The site on this Nesprin-2-like protein from Percomorphaceae posed a problem of mixed chemistry. Its helices presented leucines and a tryptophan among arginines, aspartates and neutral polar side chains, so a nanobody had to cover greasy surface while accommodating charges of both signs.

Target sequence: MLGVEDAVRDSELLLDSLSSAPSCNWRLDVDVQGRLERRWSLWHEFMKEHAHLEAWLRLAEEAVSPLYSAHVPYADAKEALKKFERLRREAGARLVQLDGLTQRNRTLAQMFQGVMRARLLTVTRESGRRWDDVNVRLEAVTGRLQMVLSPHDCSSMFMSVFNHLQLQWGSLLYGTFILGVT

Starting nanobody: QVQLVESGGGLVQAGGSLRLSCAVSGRYFSRKDVGWFRQAPGKEREFVAGIEGSGGTTYVADSAKGRFTISRDNAKNSVYLQMDSLKPEDTALYYCAAVWPFFFSSDISSEDFSYWGQGTQVTVSS

This is the structural model for those sequences.
Amino acid sequence: MLGVEDAVRDSELLLDSLSSAPSCNWRLDVDVQGRLERRWSLWHEFMKEHAHLEAWLRLAEEAVSPLYSAHVPYADAKEALKKFERLRREAGARLVQLDGLTQRNRTLAQMFQGVMRARLLTVTRESGRRWDDVNVRLEAVTGRLQMVLSPHDCSSMFMSVFNHLQLQWGSLLYGTFILGVT
Amino acid sequence: QVQLVESGGGLVQAGGSLRLSCAVSGRYFSRKDVGWFRQAPGKEREFVAGIEGSGGTTYVADSAKGRFTISRDNAKNSVYLQMDSLKPEDTALYYCAAVWPFFFSSDISSEDFSYWGQGTQVTVSS
């Protein structure tokens, strides 16, 4: 598919050749058309960067999904922790990207109407919600793996098992400790 | 997980004042826009006031302009709605809501918000 940048550049070349005419109306028409094509160029750049964020979100969501992240064996816990700690660092960078996209979206949404405007208003809102969920899940998985890897001596392991049994029993009595995190 | 808890509702005489509070849990409160909505019996939920995360810009519905003031305290993860000169028409269940950025310039709808509290009742007697 022909890129938006190529179409905009081709249009500008054609308009430049026409703008050598002596008519003042041509210069006003070129100014209006230049503003219109700048608007679409800004749209393209925004959607392109948002697509990179969305691609990261899909990979991160898969990595933290309950199907793939639950019940990591102890033998794999150290490697898994490194993976999830890297993802947490990447989530921090993606938050900065999301902030920048949100600011540009604020300005860009005022330049469009109808379906285009509606799409702009939805995409960062949805990506923000998805980022929130990924971050919460990353914190939970990382915390669980750190607890599994902490105790190494016998007395430490014994106390961890004992406390785990008490937490498991207490969790049944209160029902929401793991789910609510109060 | 973002949770919102409203407080400060109650019974008040017409002309009186109330201050509603919304405590927002979660780490990234300062990045979210927060709004207050209300719903009277038999009516649709309507926007009352909102405040942006960045810059603190506020928006107040026409029915509340001059009477209601919204503010936020990012250190306490809280948003406040100061309601003055209350009228019986202000009687409603008041909801706090949050969303990733709040930048609509025209119609603000409950459908624009992602996270909701359970509401606090405000009753204004004549």

Residues are numbered sequentially along each chain, not by an antibody scheme, and every edit was made in the nanobody. All structures and effects on binding described here were computed by a structure prediction model, not measured in a laboratory.

## Step 1: positions 32 and 52

Lys32→Tyr in CDR1 and Glu52→Ser in CDR2 together gave a large predicted loss against the starting design. Lys32 had formed a salt bridge with target Asp132, and Glu52 another with target Arg106. Both replacements were uncharged, and the model could no longer place the binder reliably. The edits were dropped.

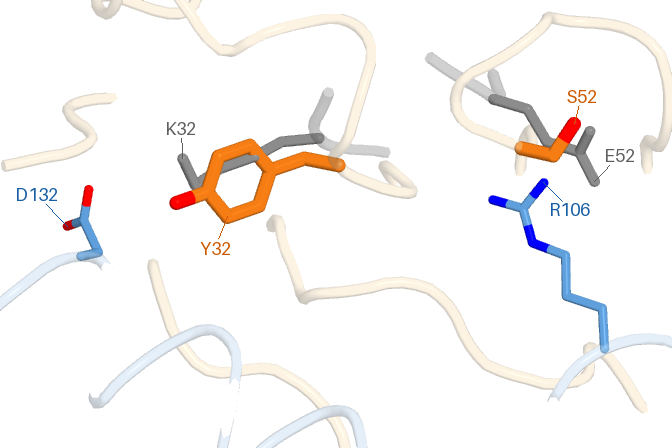
Lys32→Tyr and Glu52→Ser with target Arg106 and Asp132; in the close-ups, old side chains are gray, new ones orange and target residues blue. The close-ups each come from a single predicted structure, whose polar contacts are dashed; the text goes by what most predictions agree on, which may be fewer bonds.

## Step 2: position 32

Lys32→Tyr alone scored below the starting design and was discarded. The binding mode was again uncertain, suggesting that the positive charge facing target Asp132 mattered. The larger loss in step 1 hinted at an added cost from Ser52, which was never tested alone.

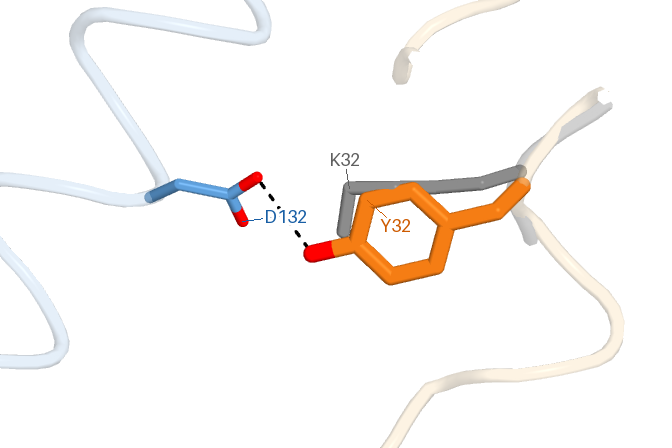
Lys32→Tyr beside target Asp132.

## Step 3: positions 28 and 112

Pairing Tyr28→Trp in CDR1 with Asp112→Tyr in CDR3 left predicted binding about unchanged. Trp28 lay against target Leu95 and Trp131, as the tyrosine had. Tyr112 kept the backbone hydrogen bond to target Arg125 but traded the salt bridge for packing, which an aromatic ring can offer an arginine. Neither edit was kept.

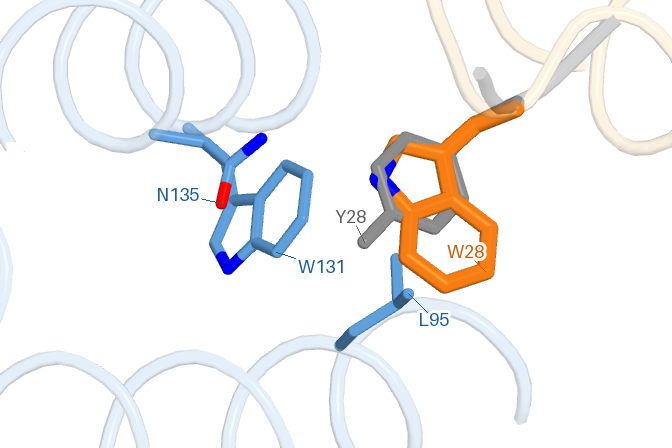
Tyr28→Trp with target Leu95, Trp131 and Asn135.

## Step 4: positions 52 and 100

With Glu52→Asp and the CDR3 edit Trp100→Asn, the nanobody was predicted to bind far worse, and both were rejected. Trp100 had covered target Leu95, Leu98, Gly128 and Asp132, hydrogen bonding to Asp132 and the Gly128 backbone. No dependable complex emerged. Losing the large ring was a plausible cause, although the shorter Asp52 might also have struggled to reach target Arg106.

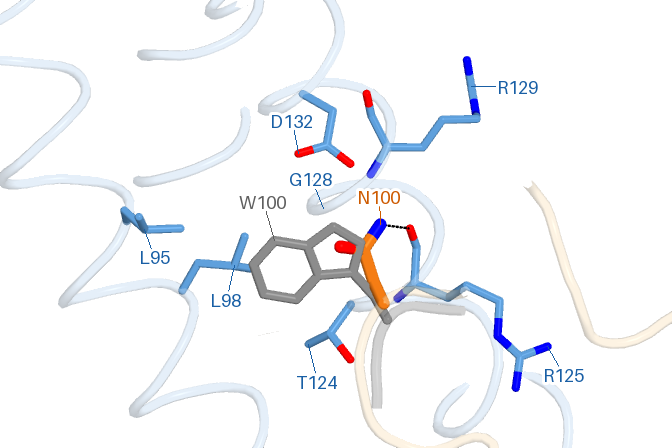
Trp100→Asn with target residues including Leu95, Leu98, Gly128 and Asp132.

## Step 5: position 59

Tyr59→Trp in CDR2 scored level with the starting design and was not retained. Neither ring made lasting contact with the target, so the added surface apparently had nothing to cover.

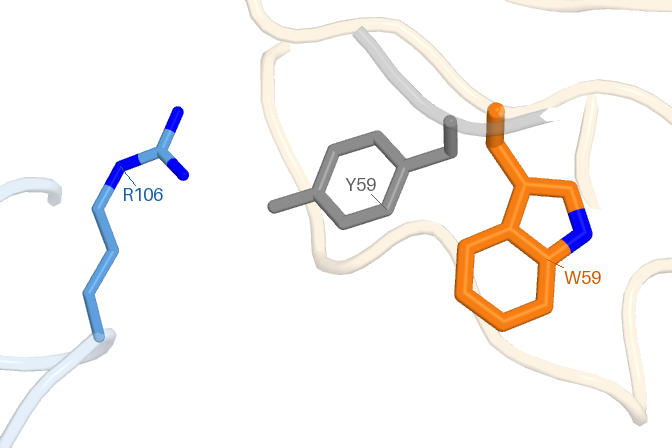
Tyr59→Trp with target Arg106.

## Step 6: position 114

Ser114→Leu in CDR3 brought a predicted loss. The serine had only grazed target Arg125, yet with leucine the model found no convincing placement. So faint a contact did not explain the result, and the starting design remained the best design so far.

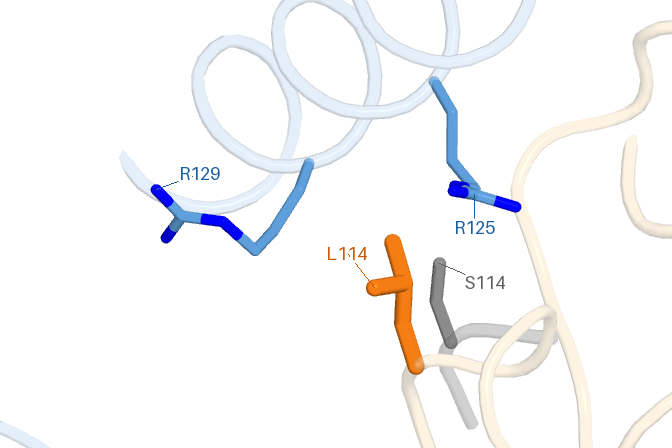
Ser114→Leu with target Arg125 and Arg129.

## Step 7: position 28

Tyr28→Gln scored above the starting design and became the best design so far. Glutamine rested on target Leu95 and Trp131 just as tyrosine had, so this patch did not seem to require a ring. Elsewhere, binder Gln1 met target Val136, and binder Arg27 no longer sat close to the like charge of target Arg88. Less repulsion may have helped, but the contacts at position 28 did not account for the gain.

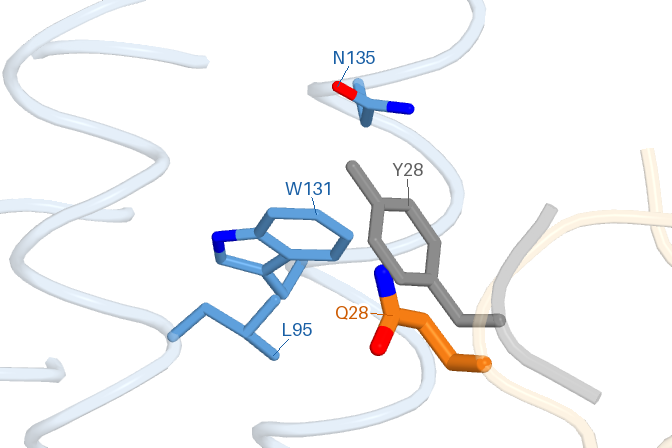
Tyr28→Gln with target Leu95, Trp131 and Asn135.

## Step 8: positions 101 and 108

Pro101→Val and Ile108→Val, both in CDR3, produced a large predicted gain and were carried forward together. Proline had touched only target Thr102. Val101 also reached target Asn105, Leu121 and Thr124, and made a backbone hydrogen bond to Arg125. Position 108 had no consistent target contact before or after.

Binder Asp33 gained a salt bridge with target Arg106, binder Phe103 moved from target Arg106 to Arg117, and the Gln1 contact disappeared. Releasing proline's backbone constraint may have let the loop settle more closely, though neither edit was tested separately.

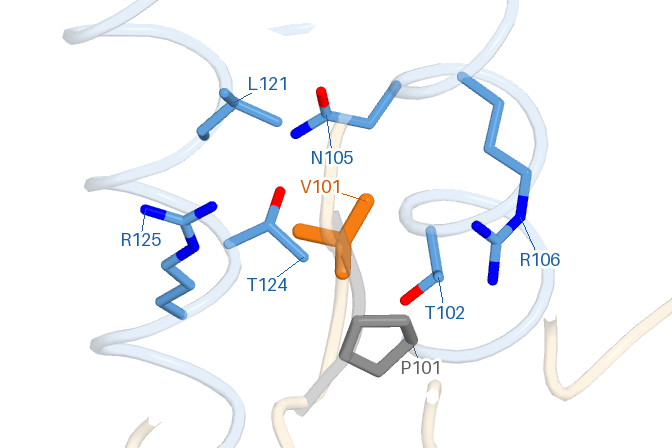
Pro101→Val with target Thr102, Asn105, Arg106, Leu121, Thr124 and Arg125.

## Step 9: position 102

Phe102→Lys in CDR3 made no appreciable difference to predicted binding and was set aside. Phenylalanine had brushed target Arg106 and Arg125, while lysine brushed Arg106 and Leu121, so the position seemed peripheral. Binder Gln1 regained target Val136, but binder Val101 lost its backbone hydrogen bond to target Arg125 and binder Asp112 its packing there.

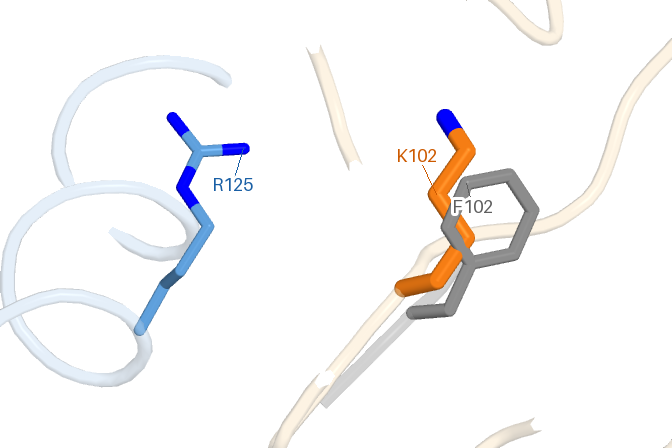
Phe102→Lys with target Arg125.

## Step 10: position 28

Gln28→Trp scored about the same as the best design so far. Glutamine by then leaned only on target Trp131. Tryptophan reached Leu95 as well, but binder Arg31 lost its own contact with that leucine. One contact may simply have replaced another, and Gln28 stayed.

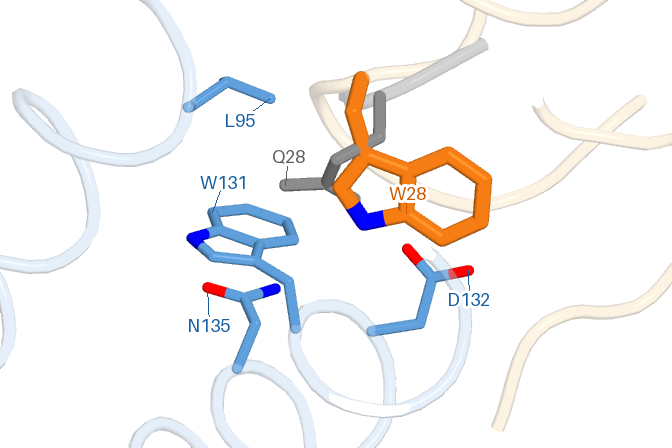
Gln28→Trp with target Leu95, Trp131, Asp132 and Asn135.

## Step 11: position 31

The design carrying Arg31→Met in CDR1 was predicted to bind better and became the best design so far. Methionine preserved the packing against target Leu95 and Asp99 while giving up the salt bridge to Asp99. Binder Gln28 gained a hydrogen bond to target Asp132, and binder Tyr115 packed against the same aspartate. A flexible, nonpolar side chain probably suited the leucine's surroundings well enough to outweigh the lost charge pair.

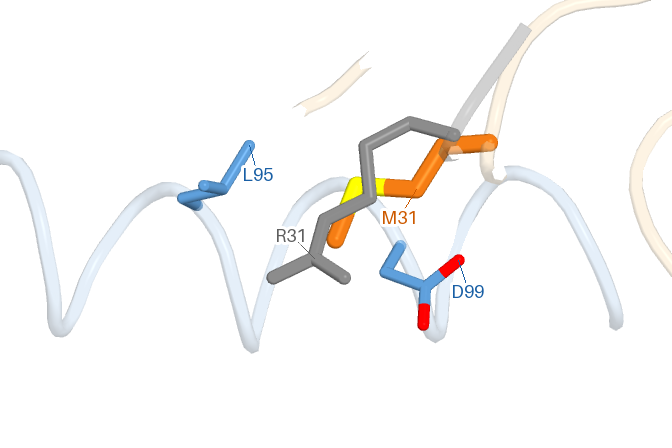
Arg31→Met with target Leu95 and Asp99.

## Step 12: position 100

Trp100→Thr scored far below the best design so far and was rejected. Threonine still touched target Gly128 and hydrogen bonded to Asp132, but it lost Leu95, Leu98 and the bond to the Gly128 backbone. The binder shifted, and its Val2 and Gln28 lost contacts. New ones, including binder Val101 against target Leu98, did not make up the difference. As step 4 had hinted, a small polar residue seemed unable to replace the broad indole ring.

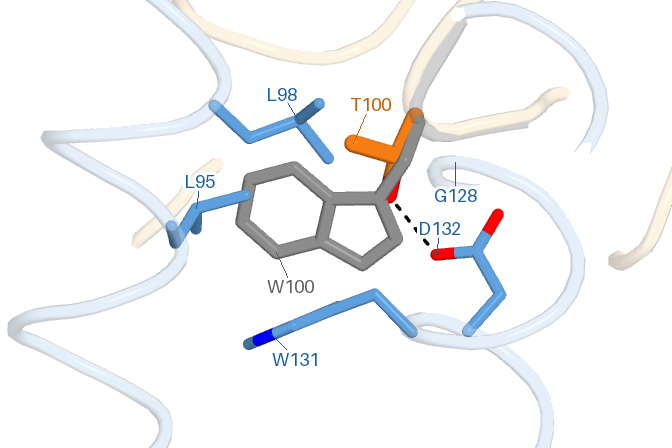
Trp100→Thr with target Leu95, Leu98, Gly128, Trp131 and Asp132, the old binder laid onto the new pose.

## Step 13: positions 53 and 101

Gly53→Ala in CDR2, combined with Val101→Tyr, led to a large predicted loss, so neither was kept. Alanine, like glycine, scarcely reached target Arg106. Tyr101 retained valine's contacts and added target Thr102 and Arg106. The contacts did not explain the loss; crowding by the ring was possible, but its effect could not be separated from alanine's.

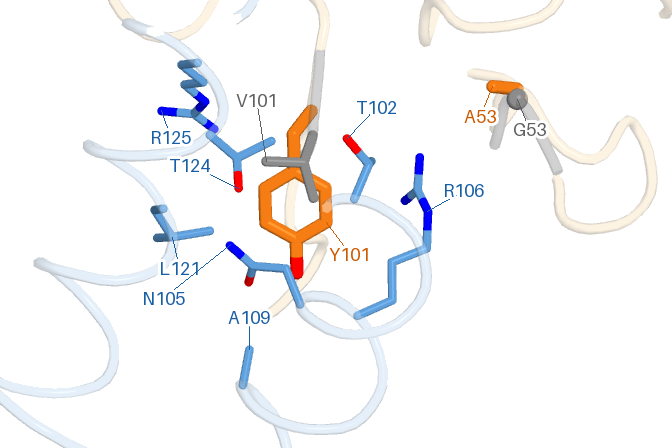
Val101→Tyr and Gly53→Ala with target residues including Thr102, Asn105, Arg106 and Leu121.

## Step 14: position 52

Glu52→Gln yielded neither a predicted gain nor a loss and was not adopted. The glutamate's original salt bridge to target Arg106 had faded to a glancing contact, which glutamine matched. With binder Asp33 now pairing with that arginine, the charge at position 52 appeared dispensable.

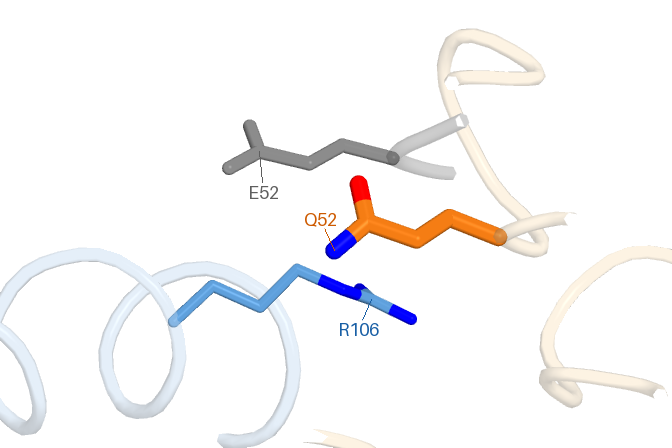
Glu52→Gln with target Arg106.

## Step 15: position 52

Glu52→Tyr scored on a par with the best design so far. The ring settled against target Arg106, but binder Ser54 lost its hydrogen bond to target Gln103, and binder Tyr115 its packing on target Asp132. These changes may have cancelled out, and Glu52 remained.

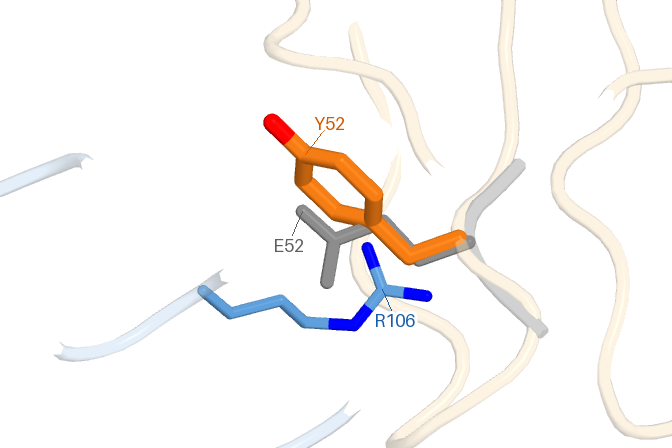
Glu52→Tyr with target Arg106.

## Step 16: position 53

After Gly53→Asp, the nanobody was predicted to bind about as well as before. Where glycine had hardly met the target, aspartate formed a salt bridge with Arg106 and a hydrogen bond to Gln103. However, it also approached the negative charge of target Asp99, and binder Ser54 lost its bond to target Gln103. The exchange appeared even, and the edit was left out.

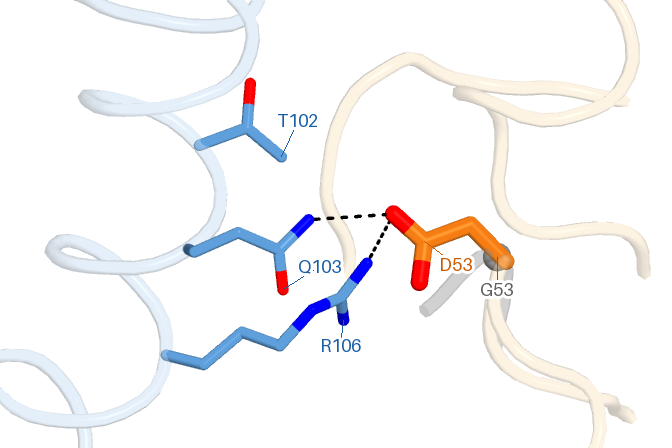
Gly53→Asp with target Thr102, Gln103 and Arg106.

## Step 17: position 33

Asp33→Ser in CDR1 caused a large predicted loss and was discarded. The salt bridge with target Arg106 vanished, and serine found no stable partner. Binder Phe103 gained contact with target Arg106 but left Gln110, while binder Gln28 and Ser54 lost target Trp131 and Gln103, respectively. The charge pair had probably helped position the surrounding loops.

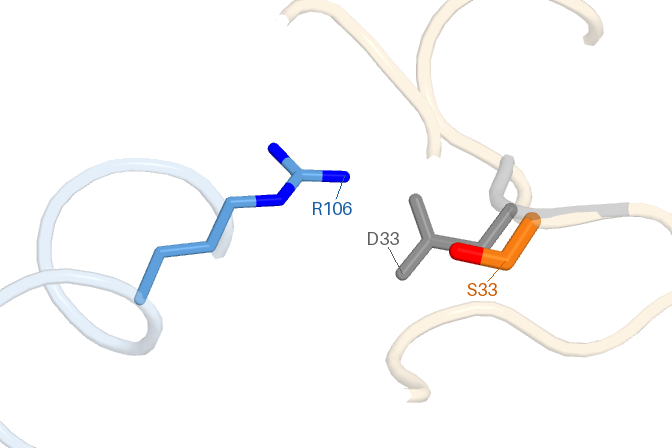
Asp33→Ser with target Arg106.

## What the predictions favored

The best design overall came from step 11 and carried Tyr28→Gln, Arg31→Met, Pro101→Val and Ile108→Val. It scored far above the starting design, with a confidently modelled interface.

Final nanobody: QVQLVESGGGLVQAGGSLRLSCAVSGRQFSMKDVGWFRQAPGKEREFVAGIEGSGGTTYVADSAKGRFTISRDNAKNSVYLQMDSLKPEDTALYYCAAVWVFFFSSDVSSEDFSYWGQGTQVTVSS

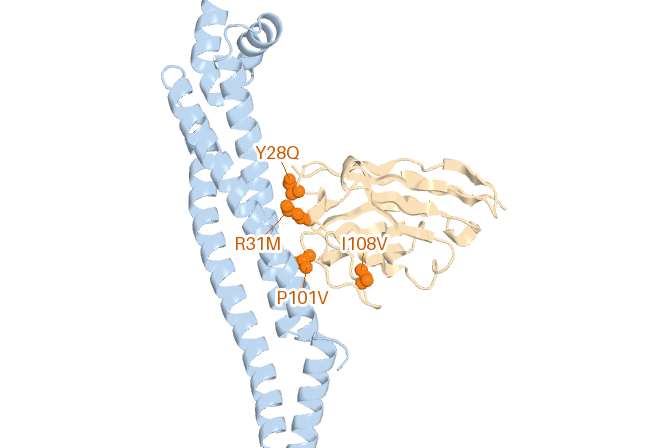
The whole final complex, with the target pale blue, the binder pale orange and side chains that differ from the start as orange spheres.

The predictions favored an interface centered on CDR3. Binder Trp100 supplied a large ring over target Leu95, Leu98 and Gly128, along with a hydrogen bond to Asp132. Compact Val101 fitted against target Asn105, Leu121 and Thr124, and binder Phe103 covered target Ala109, Gln110, Arg117 and Leu121. Binder Val99 and Asp112 met target Arg125.

In CDR1, the model favored a positive side chain at position 32 for target Asp132 and a negative one at 33 for target Arg106. It preferred nonpolar methionine at 31 beside target Leu95, while 28 accepted either glutamine or tryptophan. Binder positions 52, 59 and 102 tolerated the single edits tried, without predicted benefit.

The changes to avoid, on these predictions, were shrinking Trp100, removing the charge of Lys32 or Asp33, placing leucine at 114, and combining Tyr101 with Ala53.